# Mutating an antibody Fv against an archaeal CRM domain protein

The starting design was an antibody Fv, a paired VH and VL, set against a CRM domain-containing protein from an unclassified archaeon. None of these binders was made or assayed, so every structure and outcome here is a computed prediction.

The target: MQISNITTVNIGKNGLTPEILKHLKKLLEQKKIIKIKFLKTAQFTDEELISLPGKIVKKIGRTIIIEKKQ

The starting design: VH: QVQLVQSGGGVVQPRRSLRLSCAASGFTEEILLDHWVRQAPGKGLEWVAVIFWILPEPYYADSVKGRFTVSRDNSKNTLYLQMNSLRAEDTSVYYCARFDLGGPSPNGFRDPERTWGQGTLVTVSS VL: QPVLTQPPSASGSPGQRVTISCSGSSSGFEDSSVNWYQQLPGTAPKLLIYSNRRNGSGVPDRFSGSKSGTSASLAISGLQSEDEAVYYCAALFFDDEPDRVFGGGTKLTVL

Numbering runs sequentially along each chain. Binder residues carry a VH or VL label, and unlabelled ones belong to the target.

The Fv sat over the target's helix from Asp46 to Ser51. CDR-H3 met Gln43, Glu47 and Glu48, while CDR-H2 covered Leu21 and Ser51 and reached Lys69. VL lay against Asp46 and the neighboring strand bearing Lys55, Ile56 and Lys59. Each mutant was compared with the parent sequence, meaning the best design up to that point.

## Isoleucine in place of VH Leu101

VH Leu101 rested against Glu48. With isoleucine there, predicted binding held steady. The new side chain made the same contact, as might be expected of a similar hydrocarbon, and the parent sequence stayed.

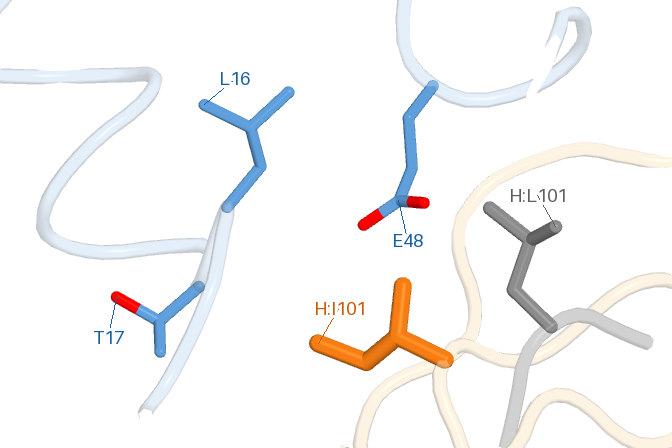
Isoleucine in place of VH Leu101 near Leu16, Thr17 and Glu48, with the old side chain gray, the new one orange and target residues blue. These views use one predicted model apiece and draw its polar contacts as dashes; the description keeps to bonds found in a majority of the models.

## Leucine in place of VH Gly108

VH Gly108 only grazed Thr41. Leucine here seemed to disfavor complex formation in the model and was dropped. The mutant could not be placed reliably on the target, so it is only a guess that the loop lacked room for a bulky side chain.

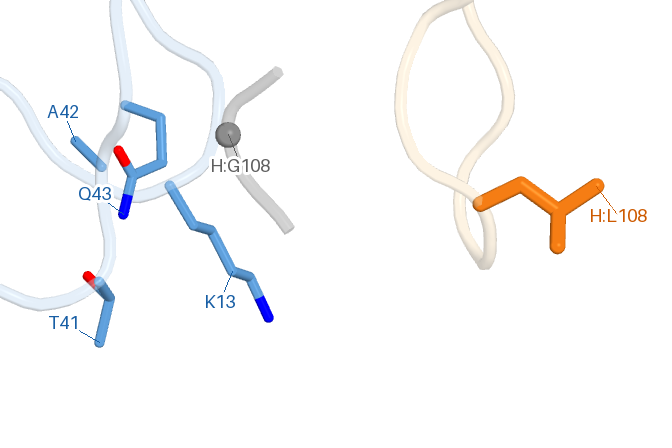
Leucine in place of VH Gly108, overlaid on the earlier pose near Thr41, Ala42 and Gln43.

## Aspartate at VH 59, tryptophan at VH 109

This mutant put aspartate in place of VH Tyr59, which hydrogen-bonded to Lys69, and tryptophan in place of VH Phe109, which lay against Gln43. Predicted binding declined, and neither mutation was kept. No dependable pose emerged. Aspartate may have been too short to replace tyrosine, or tryptophan too large for its spot.

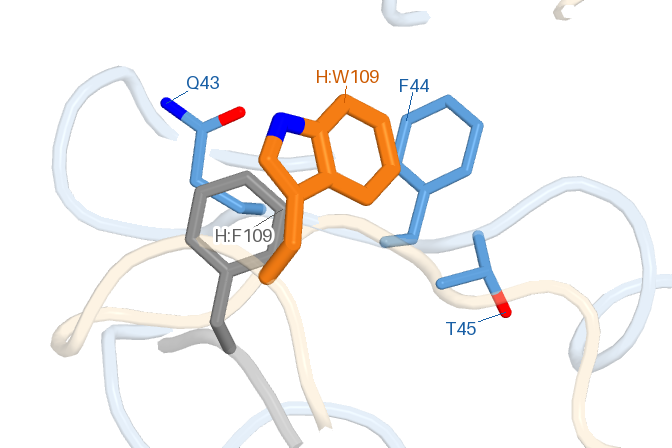
Tryptophan in place of VH Phe109, overlaid on the earlier pose near Gln43, Phe44 and Thr45.

## Mutations at VH 99, 105 and 108 and VL 100

Tyrosine went in place of VH Phe99, threonine in place of VH Ser105, serine in place of VH Gly108 and glycine in place of VL Arg100. VH Phe99 had leaned on Glu47, VH Gly108 and VL Arg100 had brushed Thr41 and Glu47 respectively, and VH Ser105 had no lasting partner.

According to the prediction, the mutant was no better or worse at holding the target, so the parent sequence stood. VH Tyr99 kept the Glu47 contact and added a hydrogen bond to Thr45, while the other three made no stable contacts. The pose shifted, bringing VH Val50 against Ile50. Gains and losses may have cancelled.

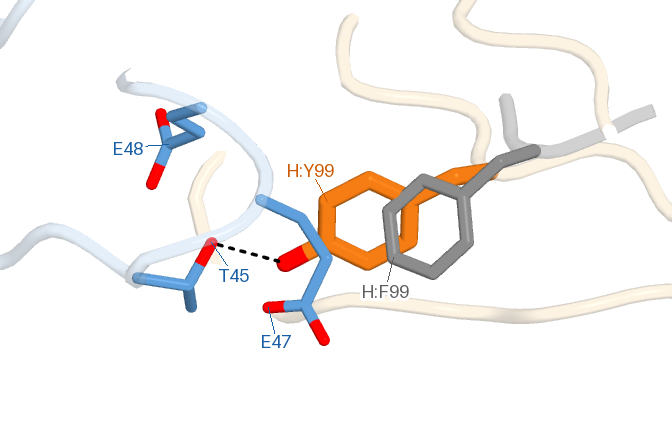
Tyrosine in place of VH Phe99, with Thr45, Glu47 and Glu48.

## Mutations at VH 101 and VL 32, 92 and 94

Aspartate went in place of both VH Leu101, which touched Glu48, and VL Ser32, which skimmed Asp46. Asparagine replaced VL Leu92, which covered Asp46, Glu47 and Ile50, and tyrosine replaced VL Phe94, which sat among Asp46, Leu49, Ile56 and Lys59.

Together they reduced predicted binding and were discarded. The pose was too uncertain to read, but two new carboxylates facing an acidic helix could well have been repelled, and the CDR-L3 mutations made a hydrophobic patch more polar.

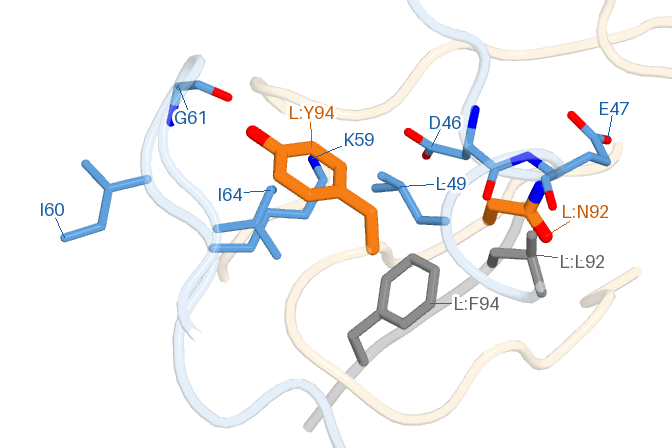
Tyrosine in place of VL Phe94 and asparagine in place of VL Leu92, overlaid on the earlier pose near Asp46, Glu47, Leu49 and Lys59.

## Valine at VH 99, arginine at VH 109

Valine in place of VH Phe99 and arginine in place of VH Phe109 removed rings that had touched Glu47 and Gln43 respectively. This mutant was predicted to bind more strongly and became the parent sequence. VH Arg109 formed a salt bridge with Glu48, while VH Val99 had no consistent partner. Charge pairing plausibly helped, though the smaller valine may also have contributed.

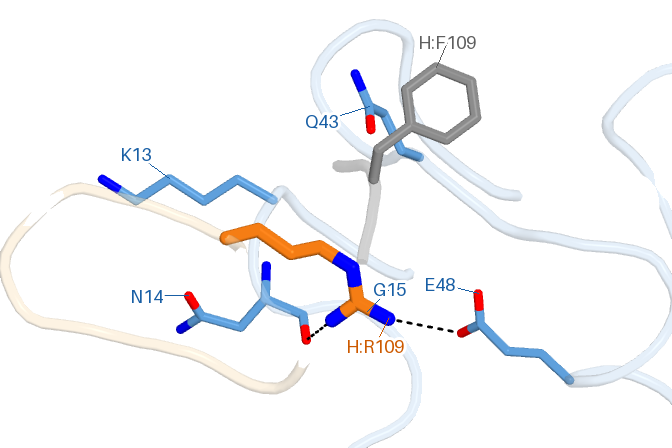
Arginine in place of VH Phe109, with the old binder overlaid on the new pose near Asn14, Gln43 and Glu48.

## Mutations at VH 55 and 101 and VL 92 and 96

Threonine went in place of VH Leu55, then against Lys25 and Pro53, and arginine in place of VH Leu101, beside Glu48. Isoleucine replaced VL Leu92, over Asp46, Glu47 and Ile50, and glutamate replaced VL Asp96, which paired with Lys55.

With these mutations, predicted binding improved, and all four were carried forward. VH Arg101 made a salt bridge to Glu48, both VL residues kept their partners, and VH Thr55 just reached Ser51. The pose moved, parting VH Leu33 from Ile50 and VL Tyr50 from Thr45. Offering Glu48 a positive charge instead of a hydrocarbon is an attractive explanation, but it was not tested alone.

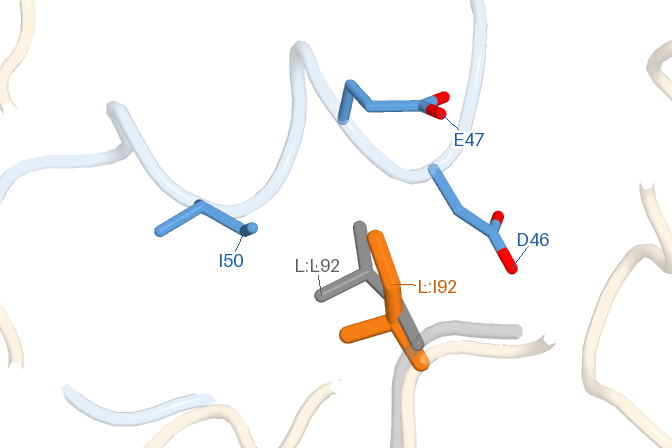
Isoleucine in place of VL Leu92, with Asp46, Glu47 and Ile50.

## Mutations at VH 32 and VL 92 and 94

This mutant had arginine in place of VH Leu32, which touched Glu48, and valine in place of VL Ile92, over Asp46, Glu47 and Ile50. It also had tyrosine in place of VL Phe94, which contacted Asp46, Leu49, Ile50, Ile56 and Lys59.

The set seemed to strongly disfavor the modelled complex and was rejected. VL Val92 kept its contacts, and VL Tyr94 hydrogen-bonded to the Asp46 backbone but lost Ile50. VH Arg32 paired with Glu48, yet VH Arg101 lost its own bridge there, suggesting that the arginines competed. The VH Glu57 bridge to Lys69 and the VH Arg109 contact with Gln43 also disappeared.

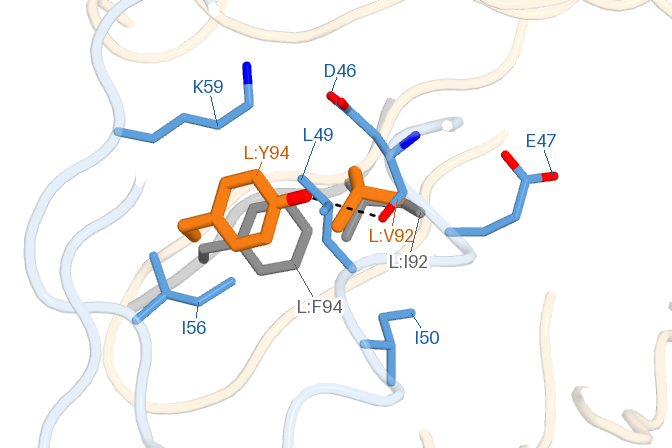
Tyrosine in place of VL Phe94 and valine in place of VL Ile92, with Asp46, Glu47, Leu49, Ile50, Ile56 and Lys59.

## Threonine in place of VH Leu33

VH Leu33 lay against Glu47. When threonine was introduced, predicted binding declined, so the leucine stayed. Threonine made no lasting contact, and VL Phe94 slipped off Ile50. Leucine's longer nonpolar side chain probably filled space against the helix that threonine could not.

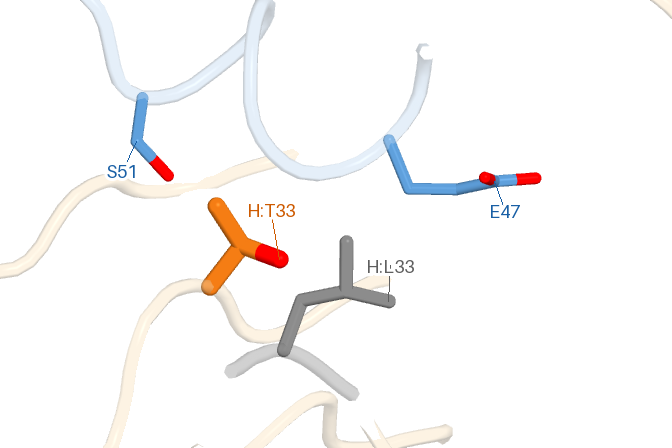
Threonine in place of VH Leu33, with Glu47 and Ser51.

## Serine at VH 101, tryptophan at VL 50

Serine went in place of VH Arg101, the partner of Glu48, and tryptophan in place of VL Tyr50, a framework residue lightly touching Thr45. According to the prediction, the mutant was far worse at holding the target, and it was set aside.

VH Ser101 lost touch with the target, while VL Trp50 settled against Thr45. In the shifted pose, VH Ile54 and VH Thr55 reached Lys22 and Pro53, but VH Tyr59 left Ile50. The missing salt bridge was a likely cause, although tryptophan's bulk may have shared the blame.

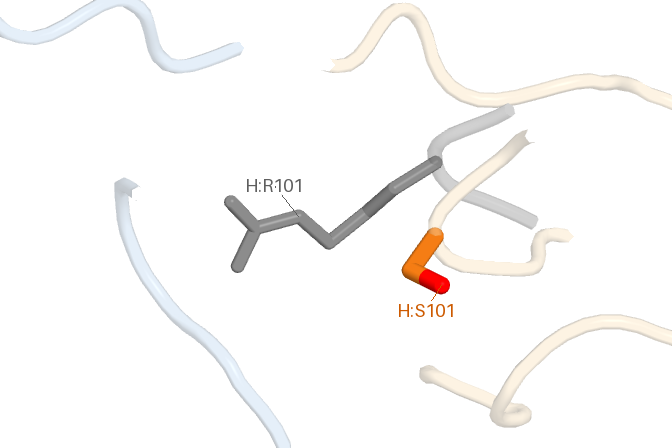
Serine in place of VH Arg101, with the old binder overlaid on the new pose and no target residue close enough to draw.

## Serine in place of VH Phe52

VH Phe52 covered Ile50 and Ser51. Serine here boosted predicted binding and entered the parent sequence. It stayed against Ser51 and hydrogen-bonded to it. VH Leu33 regained Ile50, VL Tyr50 regained Thr45 and VH Glu57 nestled against Lys69, though VL Ile92 lost Ile50. A small polar residue probably suited the Ser51 hydroxyl and let its neighbors settle closer.

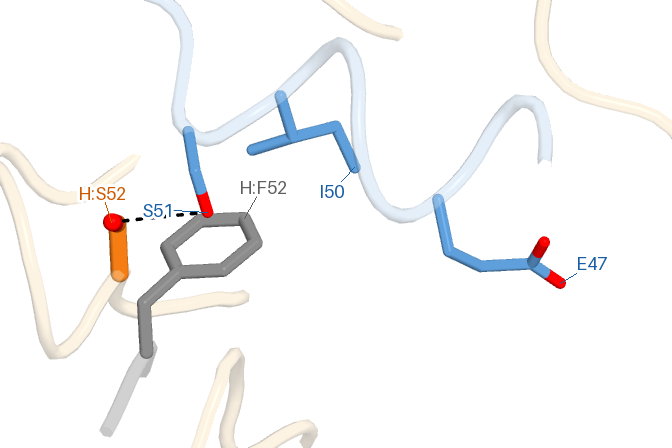
Serine in place of VH Phe52, with Glu47, Ile50 and Ser51.

## Mutations at VH 58 and 109 and VL 100

Lysine went in place of VH Pro58, which had no regular partner, and of VL Arg100, now salt-bridged to Glu47. Glutamate went in place of VH Arg109, by this point resting on Gln43. The mutant was predicted to bind more strongly and became the parent sequence.

VL Lys100 kept the bridge, VH Glu109 kept Gln43, and VH Lys58 stayed clear of the target. VH Thr55 gained contacts with Leu21 and Ser51, and VH Glu57 with Ser51, while VH Glu57 fitted less closely against Lys69 and VL Phe94 left Ile50. Removing the proline may have let CDR-H2 reseat itself, but the mutated residues' own contacts did not explain the gain.

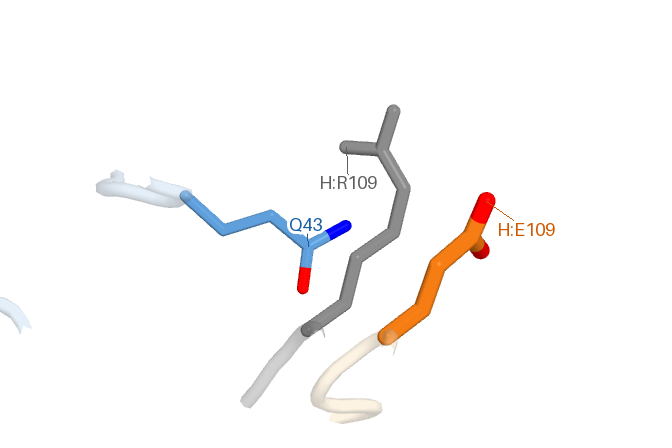
Glutamate in place of VH Arg109, beside Gln43.

## Mutations at VH 54, 110 and 112

Leucine replaced both VH Ile54, which touched Leu21 and Ser51, and VH Pro112, which touched Thr45. Phenylalanine went in place of VH Arg110, now only brushing Gln43. Predicted binding held steady, and none was adopted. VH Leu54 kept only Leu21, VH Leu112 touched Glu47 as well as Thr45, and VH Phe110 found no partner. These small trades apparently mattered little.

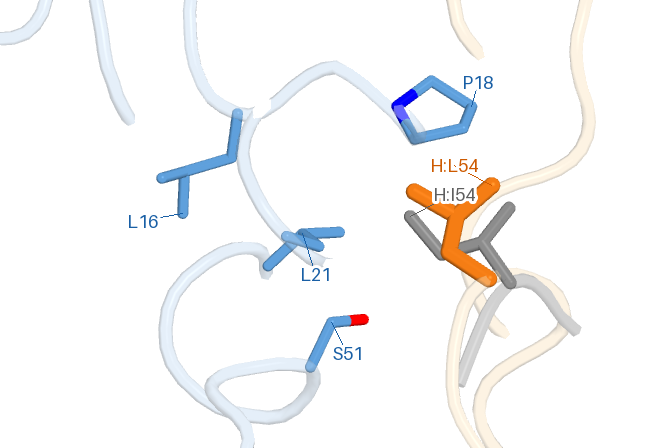
Leucine in place of VH Ile54, with Leu16, Pro18, Leu21 and Ser51.

## Asparagine in place of VL Asp31

VL Asp31 made a backbone hydrogen bond with Lys59. Asparagine seemed to leave the modelled complex unaffected and was not retained. The bond survived, suggesting that it did not need a negative charge.

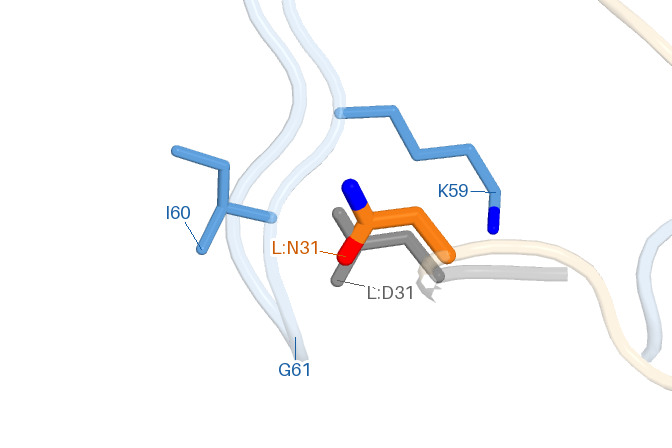
Asparagine in place of VL Asp31, with Lys59, Ile60 and Gly61.

## Arginine in place of VH Glu109

VH Glu109 lay against Gln43. When arginine was restored, predicted binding held steady, and the glutamate stayed. Arginine now made no persistent contact. Since either charge served, the earlier gain that came with glutamate probably owed more to the accompanying mutations.

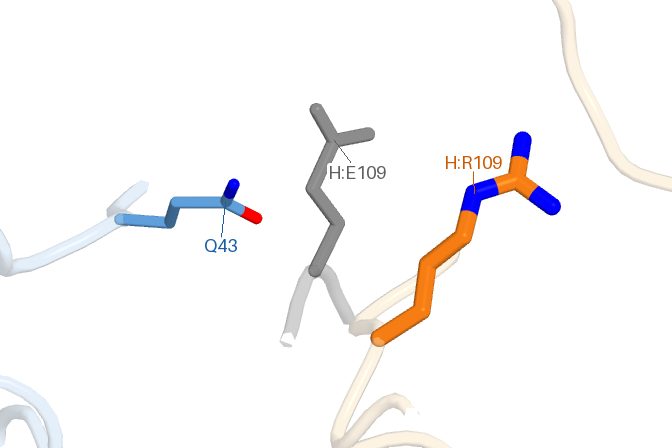
Arginine in place of VH Glu109, beside Gln43.

## Threonine in place of VL Asp31

Threonine was tried next at this backbone link to Lys59. The prediction made the mutant no better or worse at holding the target, so the parent sequence remained. The backbone bond again persisted, though VL Asn35 lost a hydrogen bond to Glu47. The side chain's identity seemed unimportant.

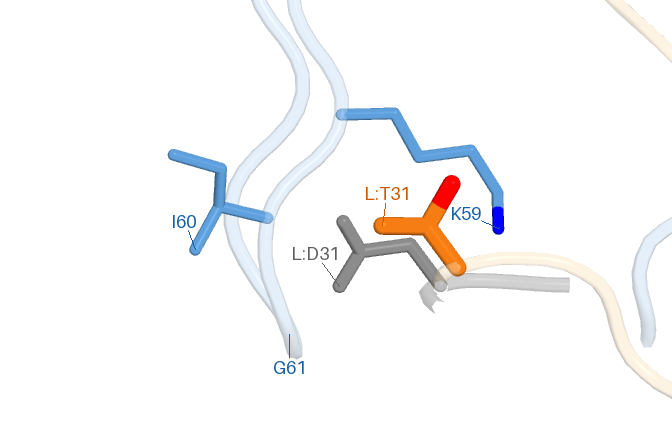
Threonine in place of VL Asp31, with Lys59, Ile60 and Gly61.

## Leucine at VH 54, phenylalanine at VH 110

Leucine in place of VH Ile54, beside Leu21 and Ser51, and phenylalanine in place of VH Arg110, near Gln43, returned with VH Pro112 intact. They left predicted binding as it was and were not kept. VH Leu54 again touched only Leu21, and VH Phe110 grazed Gln43. The similar result with and without VH Leu112 suggested that it too had been roughly neutral.

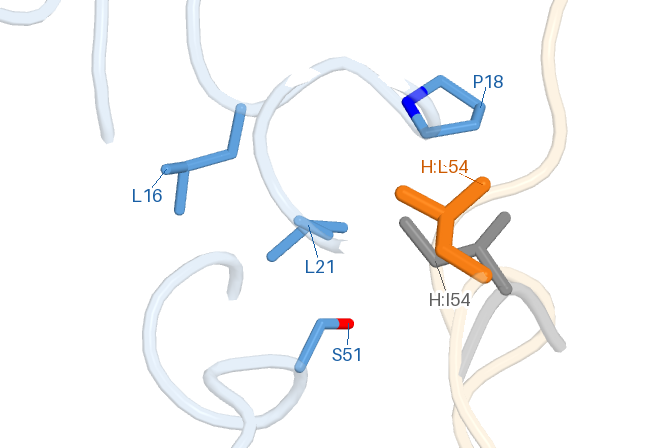
Leucine in place of VH Ile54, with Leu16, Pro18, Leu21 and Ser51.

## Mutations at VH 57 and 59 and VL 92

Methionine went in place of VH Glu57, which touched Ser51 and paired with Lys69, and glutamate in place of VH Tyr59, which touched Ile50 and hydrogen-bonded to Lys69. Tryptophan replaced VL Ile92, over Asp46 and Glu47. This mutant was predicted to bind less strongly and was dropped.

VL Trp92 added Ile50 and a hydrogen bond to Glu47, and VH Ile54 reached Pro18. However, VH Met57 only skimmed Ile50 and VH Glu59 had no partner, so both links to Lys69 were gone. VH Ser52, VH Ile54 and VH Thr55 also each lost an interaction with Ser51. The loosening of CDR-H2 probably outweighed anything tryptophan offered.

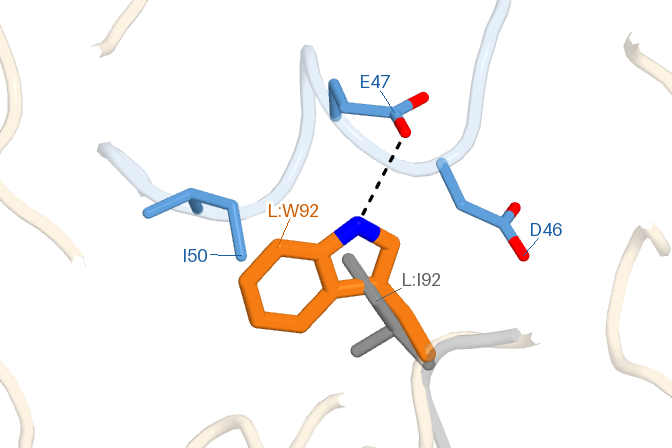
Tryptophan in place of VL Ile92, with Asp46, Glu47 and Ile50.

## The final design

The best design was the parent sequence established by the mutations at VH 58, VH 109 and VL 100. It was predicted to bind far better than the start, with a confidently modelled interface. It carried Ser52, Thr55, Lys58, Val99, Arg101 and Glu109 in VH, and Ile92, Glu96 and Lys100 in VL.

Its sequence: VH: QVQLVQSGGGVVQPRRSLRLSCAASGFTEEILLDHWVRQAPGKGLEWVAVISWITPEKYYADSVKGRFTVSRDNSKNTLYLQMNSLRAEDTSVYYCARVDRGGPSPNGERDPERTWGQGTLVTVSS VL: QPVLTQPPSASGSPGQRVTISCSGSSSGFEDSSVNWYQQLPGTAPKLLIYSNRRNGSGVPDRFSGSKSGTSASLAISGLQSEDEAVYYCAAIFFDEEPDKVFGGGTKLTVL

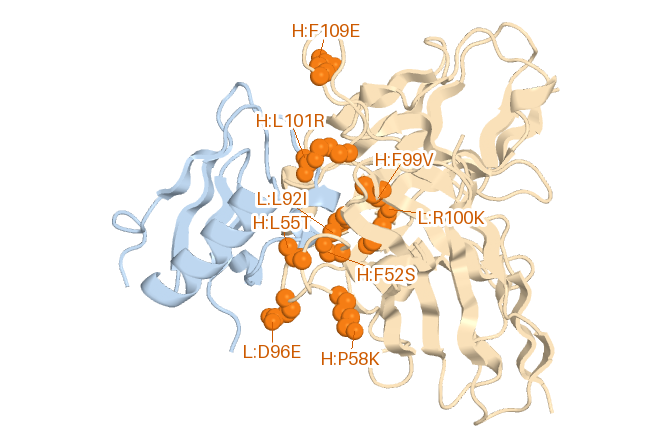
The whole final complex, with the target pale blue, the binder pale orange and side chains that differ from the start as orange spheres.

## What this target wants from a binder

The predictions favor meeting the acidic helix with well-placed positive charges. In the final model, VH Arg101 paired with Glu48 and hydrogen-bonded to the Leu16 backbone, while VL Lys100 paired with Glu47. The target's lysines took complementary partners: VL Glu96 for Lys55, and VH Glu57 and VH Tyr59 for Lys69.

Around Ser51 they favor small hydroxyl side chains, above all VH Ser52, with VH Thr55 alongside. Nonpolar side chains suited the rest of the core: VH Leu33 against Glu47 and Ile50, VL Ile92 along the helix, and VL Phe94 by Leu49 and Ile56. VL 31 and VH 109 tolerated varied side chains.

The clearest things to avoid are shortening VH Leu33 to threonine and putting leucine at VH 108, since each lowered predicted binding alone. Evidence from combined mutations also argues, less firmly, against aspartate or serine at VH 101, another arginine at VH 32 crowding Glu48, tyrosine at VL 94 and an acid in place of VH Tyr59. A new hydrogen bond or salt bridge did not rescue mutants that gave up established ones.